A phenylalanine, its ring offered to the binder from a helix, was the most distinctive residue of the site on the target, a Nif11 domain-containing protein from Synechococcales. Around it lay a mostly helical surface that mixed aliphatic side chains with polar and charged ones. The binder was a nanobody, numbered here sequentially along its chain, as is the target. None of these binders was made or assayed, and all structures and effects on binding are predictions.

Target sequence: MSSNAAALYAQISSNPEQTQALFRQALQDPSGAMESICGLGKQLGLPVTPEDVRTHLASLDDDDSNRWLVKARGGL

Starting nanobody: QVQLQESGGGLVQAGGSLRLSCTTSGFTRIIIADSWFRQAPGEEREFVGAIWSRNGLTDYADSVKGRFTISRDNAKNTFYLQMNSLKTEDTAVYYCARLYIGDRAGFELVWGQGTQVTVSS

This is the structural model for those sequences.
């Protein structure tokens, strides 16, 4: 499920301090940061795998990236 | 492969300004953050600042807050470090780095080769 990853993403994203802490961890310890995200999901009753996280972020990135790139290149 | 290349380093007087550029190439679909680090001789590489890809939030080391600004120009596949009010202690090799999710669903960090910034008093 992508629904667990979506819920976890929303929970993390709504907490700026938690987002910043995970971000800094990922810059220092990329594999540890993924483990922390998956561990947080388990703790919150939203179990996810690294692939679930990747798939959810890819779905958001495709939508935003496509719209974003079109805007940046001078329109639609 | 993802590649990063810094430019814009050089010699500048204390109190001056420089803008570093990091040009990115290669396929990176799930970009998490773009960042800058620096390393002075005999010291460990230290975090300078980063910009979160999806919401644009920025984070800076305390030593550069208010003086340095990170920005992105996605049309040019480039992100920047604007450095104002430079001090001699800002002298270092500056590296850009991109955090992304790779094909194996892990976070990956790719580094540029570095550009020298020298601030003279």
């Amino acid at each position: 499920m992508s629904s667990n990853a979506a819920a976890l993403y929303a929970q993390i994203s709504s907490n700026p301090e938690q987002t910043q802490a995970l971000f800094r961890q990922a810059l220092q310890d990329p594999s540890g940061a993924m483990e922390s995200i998956c561990g947080l999901g388990k703790q919150l009753g939203l179990p996810v795998t690294p692939e679930d996280v990747r798939t959810h972020l890819a779905s958001l990135d495709d939508d935003d990236s496509n719209r974003w790139l079109v805007k940046a290149r001078g329109g639609l | 492969q993802v590649q990063l290349q810094e430019s814009g380093g050089g010699l500048v007087q204390a109190g001056g300004s420089l803008r570093l550029s990091c040009t990115t190439s290669g396929f990176t679909r799930i970009i998490i953050a773009d960042s800058w680090f620096r390393q002075a001789p005999g010291e460990e590489r230290e975090f300078v600042g980063a910009i979160w890809s999806r919401n644009g939030l920025t984070d800076y080391a305390d030593s550069v807050k208010g003086r340095f600004t990170i920005s992105r120009d996605n049309a040019k596949n480039t992100f920047y470090l604007q450095m104002n009010s430079l001090k001699t202690e800002d002298t270092a090799v500056y590296y850009c780095a991109r955090l992304y999710i790779g094909d194996r669903a892990g976070f990956e960090l790719v580094w540029g080769q570095g550009t020298q910034v020298t601030v003279s008093s």

In the starting model, binder W52 in CDR2 rested on that phenylalanine, F23, while binder S35, F47, L99 and L109 gathered around target L27. F107 in CDR3 lay against a nonpolar patch, I30 in CDR1 reached target R54, L57 and A58, and CDR2 supplied salt bridges. Each trial made one change to the incumbent, the best design up to that point, and was judged against it.

Predicted binding remained comparable after the first change, R54→I in the binder's CDR2. The arginine had formed a salt bridge with target D64 and lain against target L60, hydrogen bonding to its backbone. Isoleucine could make neither polar interaction, and in a shifted pose it met target Y9 instead. The new nonpolar contact may have offset the losses. The starting design remained the incumbent.

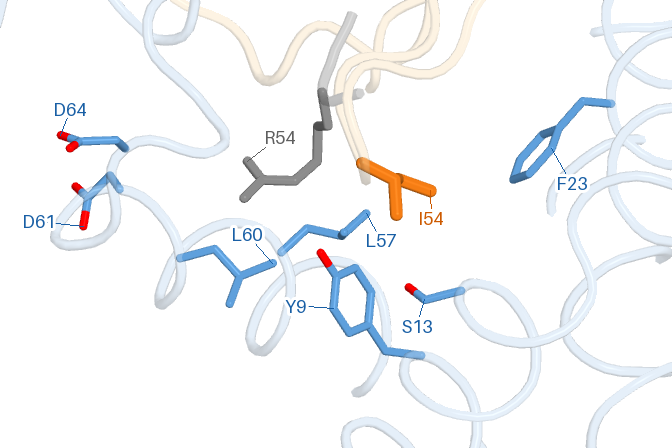
Binder R54→I is shown with target Y9, L60 and D64, with the old side chain in gray, the new one in orange and target residues in blue. Each close-up shows one of several predicted models, with close polar atoms joined by dashes; only those that persist from model to model count as bonds in the text.

A binder carrying R54→Y matched the incumbent in modelled binding. The pose moved again, and the tyrosine exchanged the arginine's contacts with target L60 and D64 for one with Y9, while binder I30 parted from target L57. An aromatic ring apparently offered no more here than a branched aliphatic group, and the change was not kept.

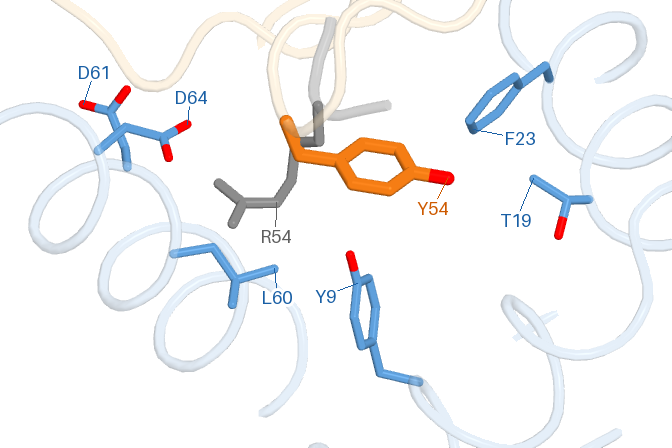
Binder R54→Y is shown with target Y9, F23, L60 and D64.

The effect of L109→D, in CDR3, was to reduce predicted binding. The leucine had rested on target L27, whereas the aspartate lay against P30. Binder F37 gained contact with target Q28 and binder L99 with P30, but binder I30 lost target R54 and L57. A carboxylate is costly to withdraw from water, and these nonpolar neighbors could give it no compensating partner, which probably contributed to the decline. The leucine stayed.

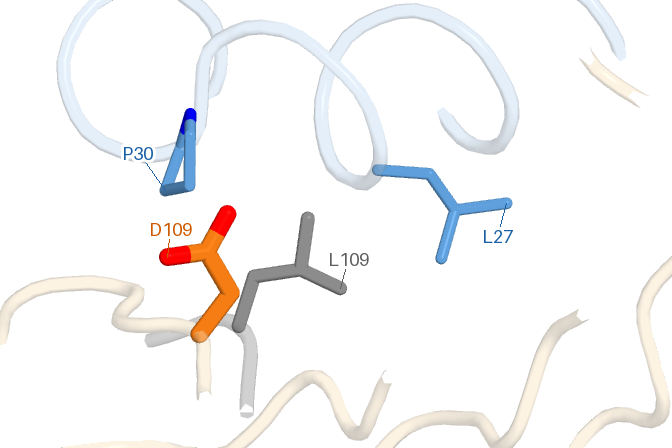
Binder L109→D is shown with target L27 and P30.

Computed binding deteriorated sharply after F107→P. The phenylalanine had spanned target A26, P30, A33, M34 and I37, a hydrophobic surface well suited to a broad ring. The variant could not be placed reliably on the target, so its contacts were unknown. Proline is much shorter and also restricts the backbone, and either property could have unsettled CDR3. The change was rejected.

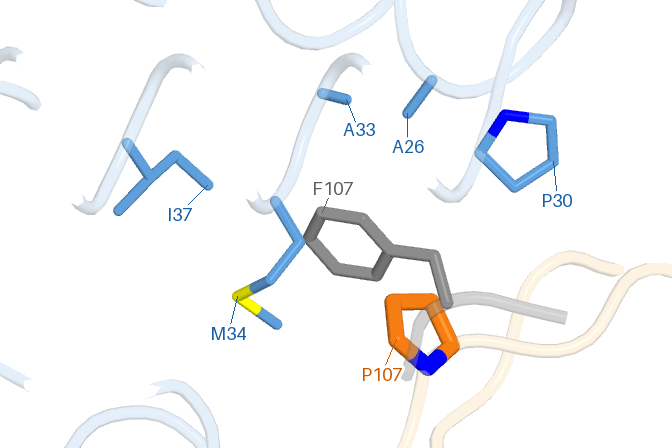
Binder F107→P is shown with target A26, P30, A33, M34 and I37, with the variant laid onto the earlier design's pose.

With R54→L, the binder was predicted to hold the target about as well as the incumbent did. In a shifted pose, the leucine touched target Y9 and L57 and made a backbone hydrogen bond to Y9, replacing the links to L60 and D64. Binder L99 gained target P30, and binder I30 lost target L57. Arginine was retained, although its salt bridge seemed dispensable, since isoleucine, tyrosine and leucine had all served about equally.

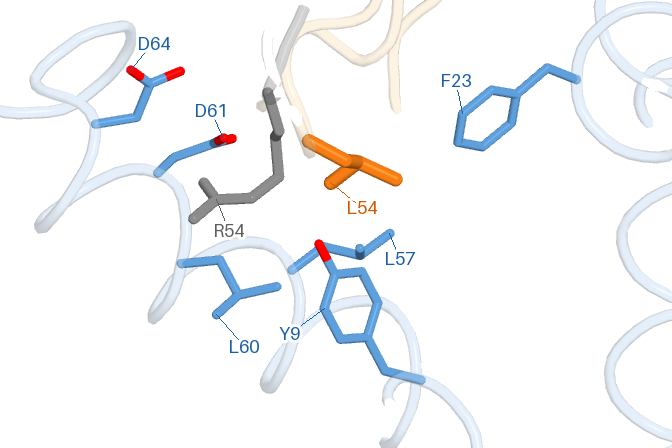
Binder R54→L is shown with target Y9, L57, L60 and D64.

The change W52→N, in CDR2, improved predicted binding. Both the tryptophan and the much smaller asparagine lay against target F23, and elsewhere binder I30 lost its contact with target R54. No added contact accounted for the gain. One possibility is that the indole was bulkier than this part of the interface could comfortably accommodate. The N52 variant became the incumbent.

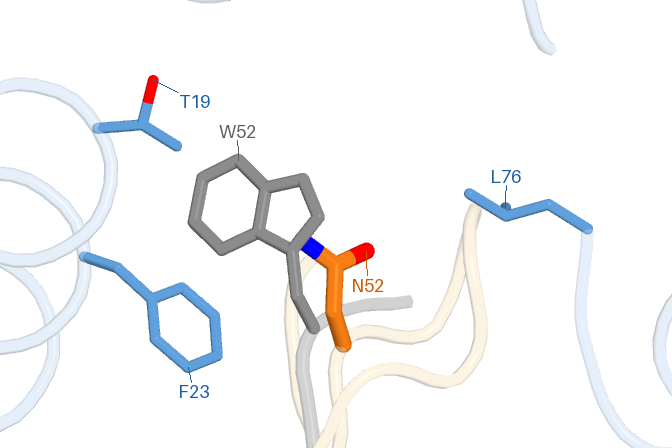
Binder W52→N is shown with target T19, F23 and L76.

Modelled binding improved after G106→R in CDR3. Neither the glycine nor the arginine kept up a contact with the target, and binder A105 and L109 lost touch with target E51 and L27, respectively. The contacts therefore did not explain the result. Replacing a flexible glycine might have steadied the loop beside binder F107, but this was only an inference. R106 was carried forward together with N52.

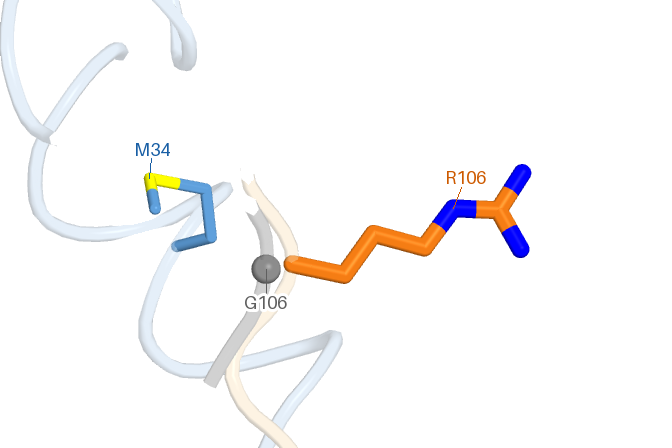
Binder G106→R is shown with target M34.

The binder carrying G102→I, also in CDR3, underperformed the incumbent in predicted binding. The isoleucine only grazed target R54, as the glycine had. Around target L27, binder L109 regained contact and binder A50 lost it. With so little altered at the interface, the cost may have arisen within the loop, where glycine permits backbone angles that other residues resist. G102 was kept.

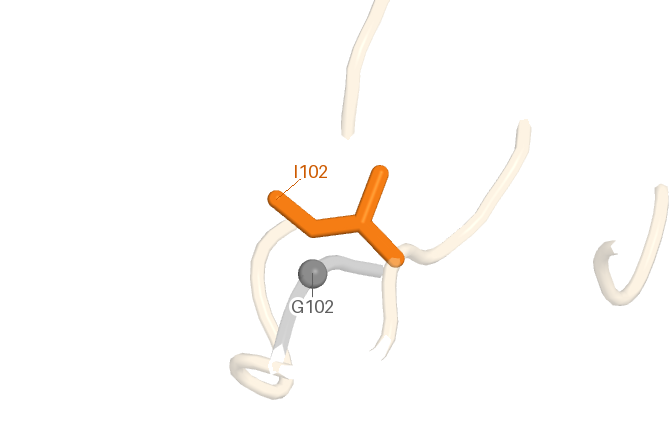
Binder G102→I is shown with no target residue near enough to be drawn.

Introducing I101→L did essentially nothing to computed binding. The isoleucine had leaned on target R54, whose long side chain offers nonpolar surface below its charged tip. Leucine preserved that contact and added target V53, while binder L109 returned to target L27. The two isomers seemed to fill the role equally well despite the extra contacts, and I101 stayed.

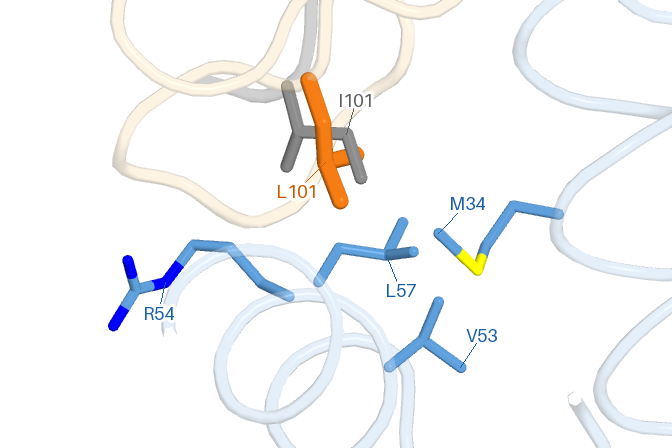
Binder I101→L is shown with target M34, V53, R54 and L57.

Expected binding was little altered after N52→M. Methionine kept the contact with target F23 and extended to T19. Binder L57 gained target T19 and Q20, and at target L27 binder S35 came into contact as A50 withdrew. Because a flexible nonpolar residue did as well as a small polar one, the earlier gain at this position more likely came from removing tryptophan than from adding an amide. The incumbent kept N52.

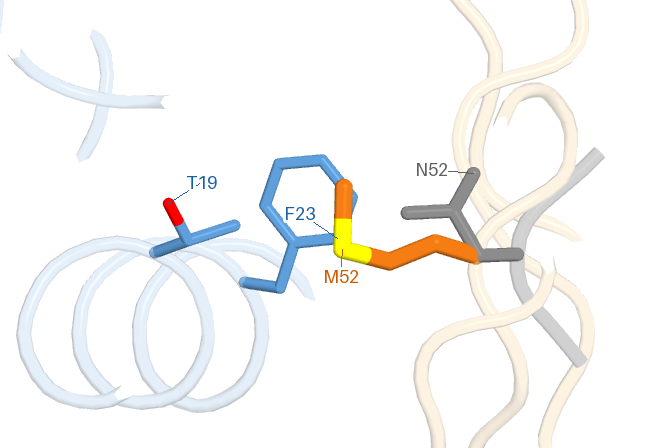
Binder N52→M is shown with target T19 and F23.

A variant bearing D59→Q in CDR2 was on a par with the incumbent in predicted binding. In the incumbent, the aspartate hydrogen bonded to target Q20 and lay against R24 in a salt bridge. Glutamine gave up the charge pairing but touched and hydrogen bonded to both residues, including the backbone of Q20. Neutral hydrogen bonds could apparently stand in for the ion pair, and the change was not adopted.

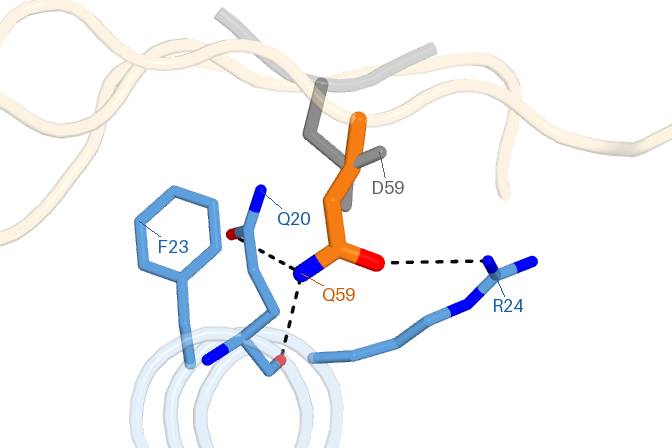
Binder D59→Q is shown with target Q20, F23 and R24.

The change S53→V made no appreciable difference to modelled binding. Neither side chain had a lasting contact with the target. Elsewhere, binder R29 lost a salt bridge with target D62, and binder R54 lost its hydrogen bond to the backbone of target L60, which suggested that these polar links contributed little. Serine was retained.

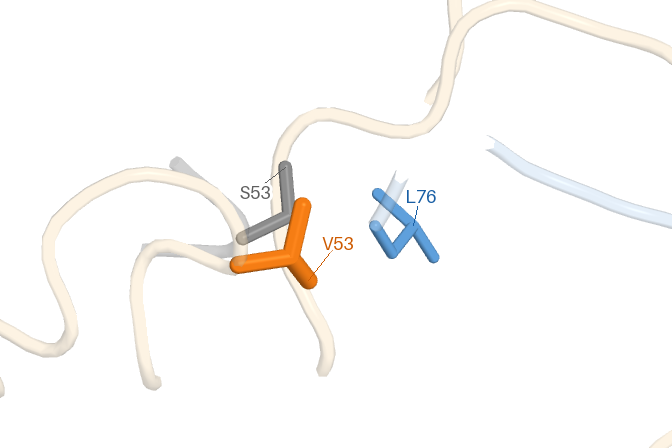
Binder S53→V is shown with target L76, with the old binder laid onto the new pose.

Predicted binding strengthened after A33→G in the binder's CDR1. The alanine had pressed on target F23, whereas glycine scarcely reached it. Binder N52 and N55 now hydrogen bonded to target Q20, and binder L57 settled against the same residue. Binder R29 lost its salt bridge with target D62, and binder R54 its contacts with target L60. Removing a methyl group beside F23 may have let CDR2 seat more favorably against Q20. G33 joined N52 and R106 in the incumbent.

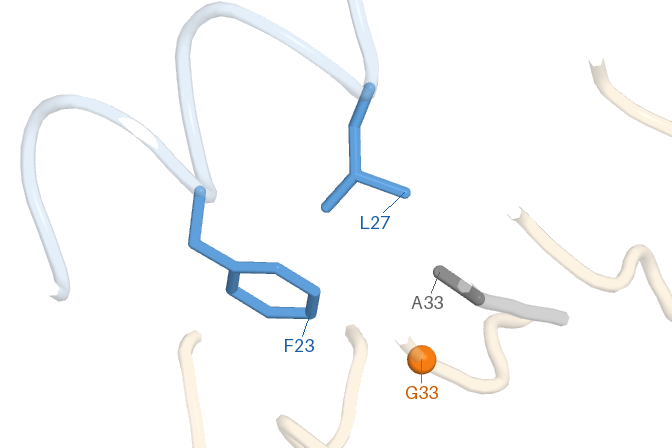
Binder A33→G is shown with target F23 and L27.

The binder with I31→T equalled the new incumbent in computed binding. The isoleucine had only brushed target W68, and threonine made no persistent contact. A position so marginal to the interface would be expected to tolerate a smaller, more polar residue. The change was not carried forward.

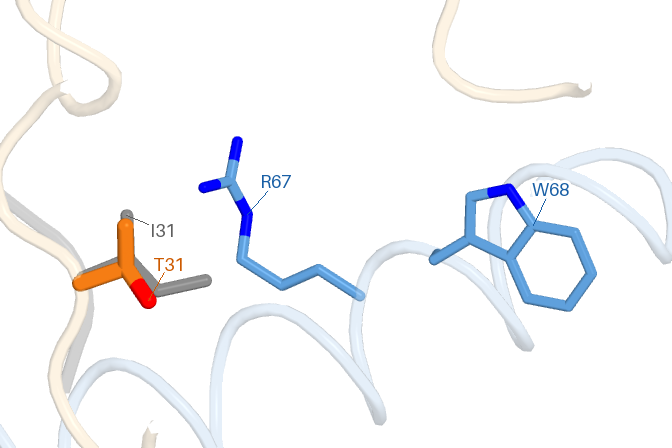
Binder I31→T is shown with target R67 and W68.

The neighboring change, I32→L, left predicted binding essentially as it was. Isoleucine had sat against target F23, while leucine only skimmed target F23 and L57. Binder I30 also lost target R54, and binder F107 lost target A26. These small losses of packing appeared to be tolerated, and I32 stayed.

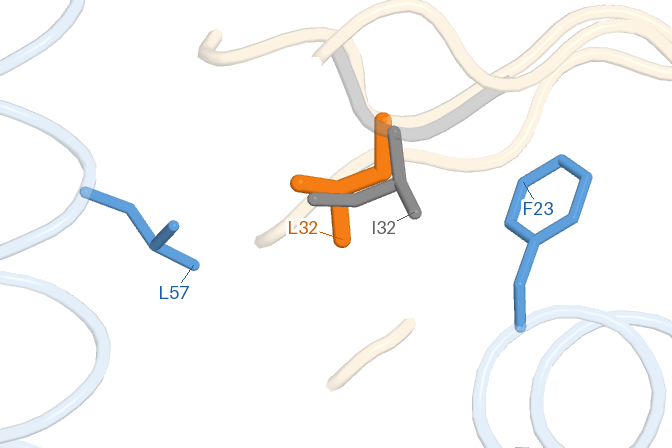
Binder I32→L is shown with target F23 and L57.

Modelled binding stayed comparable after I51→V in CDR2. Both residues made only glancing contact with target F23. Valine preserves the branched, nonpolar character of isoleucine with one carbon fewer, so the target probably met much the same surface. The incumbent was unchanged.

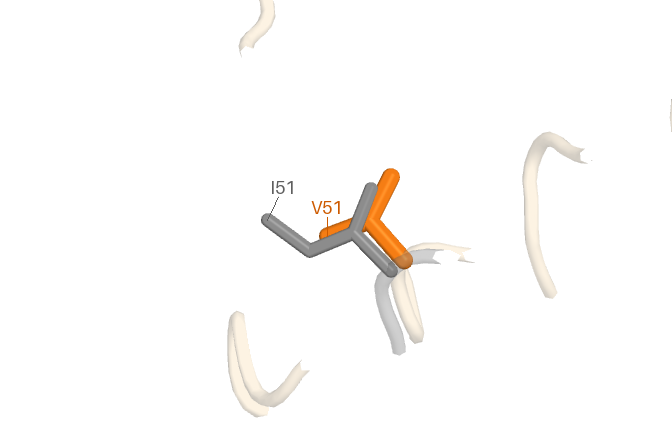
Binder I51→V is shown with no target residue near enough to be drawn.

A binder carrying G102→Q fell short of the incumbent in predicted binding. Glutamine, like glycine, hardly touched target R54, so the contacts gave no explanation. A polar side chain and a nonpolar one had now both done worse here, consistent with a loop that needed the small size or backbone freedom of glycine. G102 was again kept.

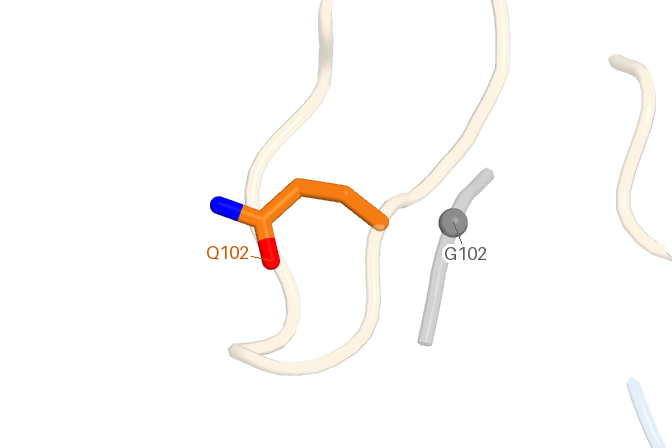
Binder G102→Q is shown with no target residue close enough to appear.

The effect of F107→R was a large reduction in computed binding. The ring that had covered the target patch from A26 to I37 was gone, and no dependable pose emerged for the variant. Arginine is large, but its charge is poorly suited to such a surface. Taken with the proline result, this pointed to the loss of broad hydrophobic packing as the likely common cause. F107 remained.

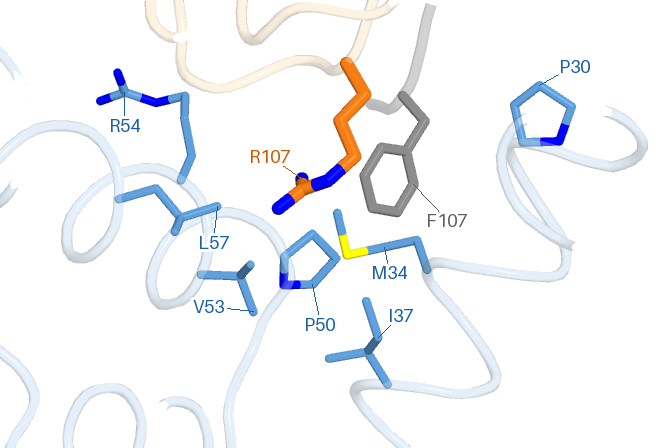
Binder F107→R is shown with target P30, M34, I37 and V53, with the variant laid onto the earlier design's pose.

Predicted binding held about level after A105→S in CDR3. Serine lay against target P50 and R54, as alanine had. Target R54 gained a backbone hydrogen bond with binder G102 and a salt bridge with binder D103, and binder R29 paired again with target D62. Such polar interactions may do little more than repay the cost of displacing water. The change was not kept.

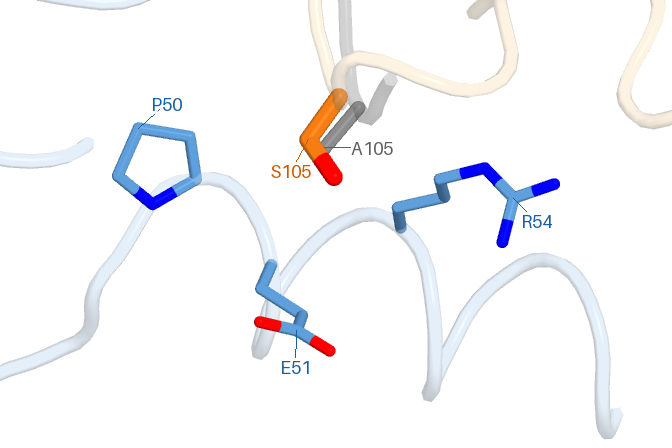
Binder A105→S is shown with target P50, E51 and R54.

The best design overall carried W52→N, G106→R and A33→G, and its predicted binding was far better than that of the starting nanobody. Its interface was modelled with confidence.

Final nanobody: QVQLQESGGGLVQAGGSLRLSCTTSGFTRIIIGDSWFRQAPGEEREFVGAINSRNGLTDYADSVKGRFTISRDNAKNTFYLQMNSLKTEDTAVYYCARLYIGDRARFELVWGQGTQVTVSS

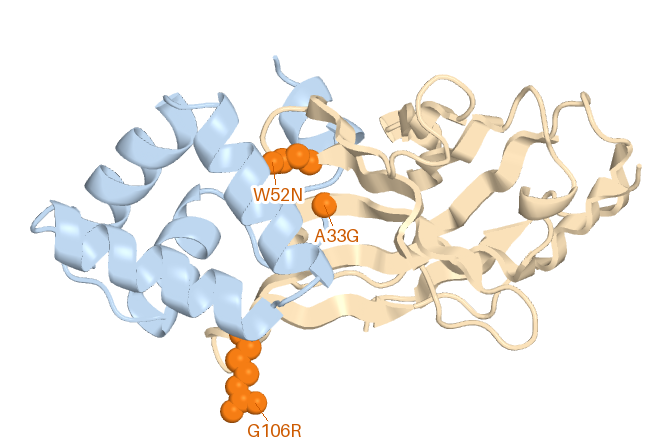
The whole final complex is shown with the target in pale blue, the binder in pale orange and the side chains that differ from the start as orange spheres.

Against this target, the predictions favored above all a large hydrophobic side chain at binder position 107, where phenylalanine covered target A26, P30, A33, M34 and I37. They also favored nonpolar surroundings for target L27, supplied by binder F47, L99 and L109. Binder I30, I101 and A105 lay against target R54, with leucine acceptable at 101 and serine at 105.

Near target F23, the predictions favored less bulk: glycine over alanine at binder position 33, and asparagine or methionine in place of tryptophan at 52. In the best model, binder N52 and N55 hydrogen bonded to target Q20, and binder D59 paired with target R24, a role in which glutamine had served comparably. In CDR3, arginine was preferred to glycine at 106 without any lasting target contact, whereas glycine was preferred at 102. Binder positions 31, 32, 51, 53 and 54 tolerated the alternatives tried without benefiting from them. The choices to avoid, on these predictions, were proline or arginine at 107, aspartate at 109, isoleucine or glutamine at 102, and tryptophan at 52.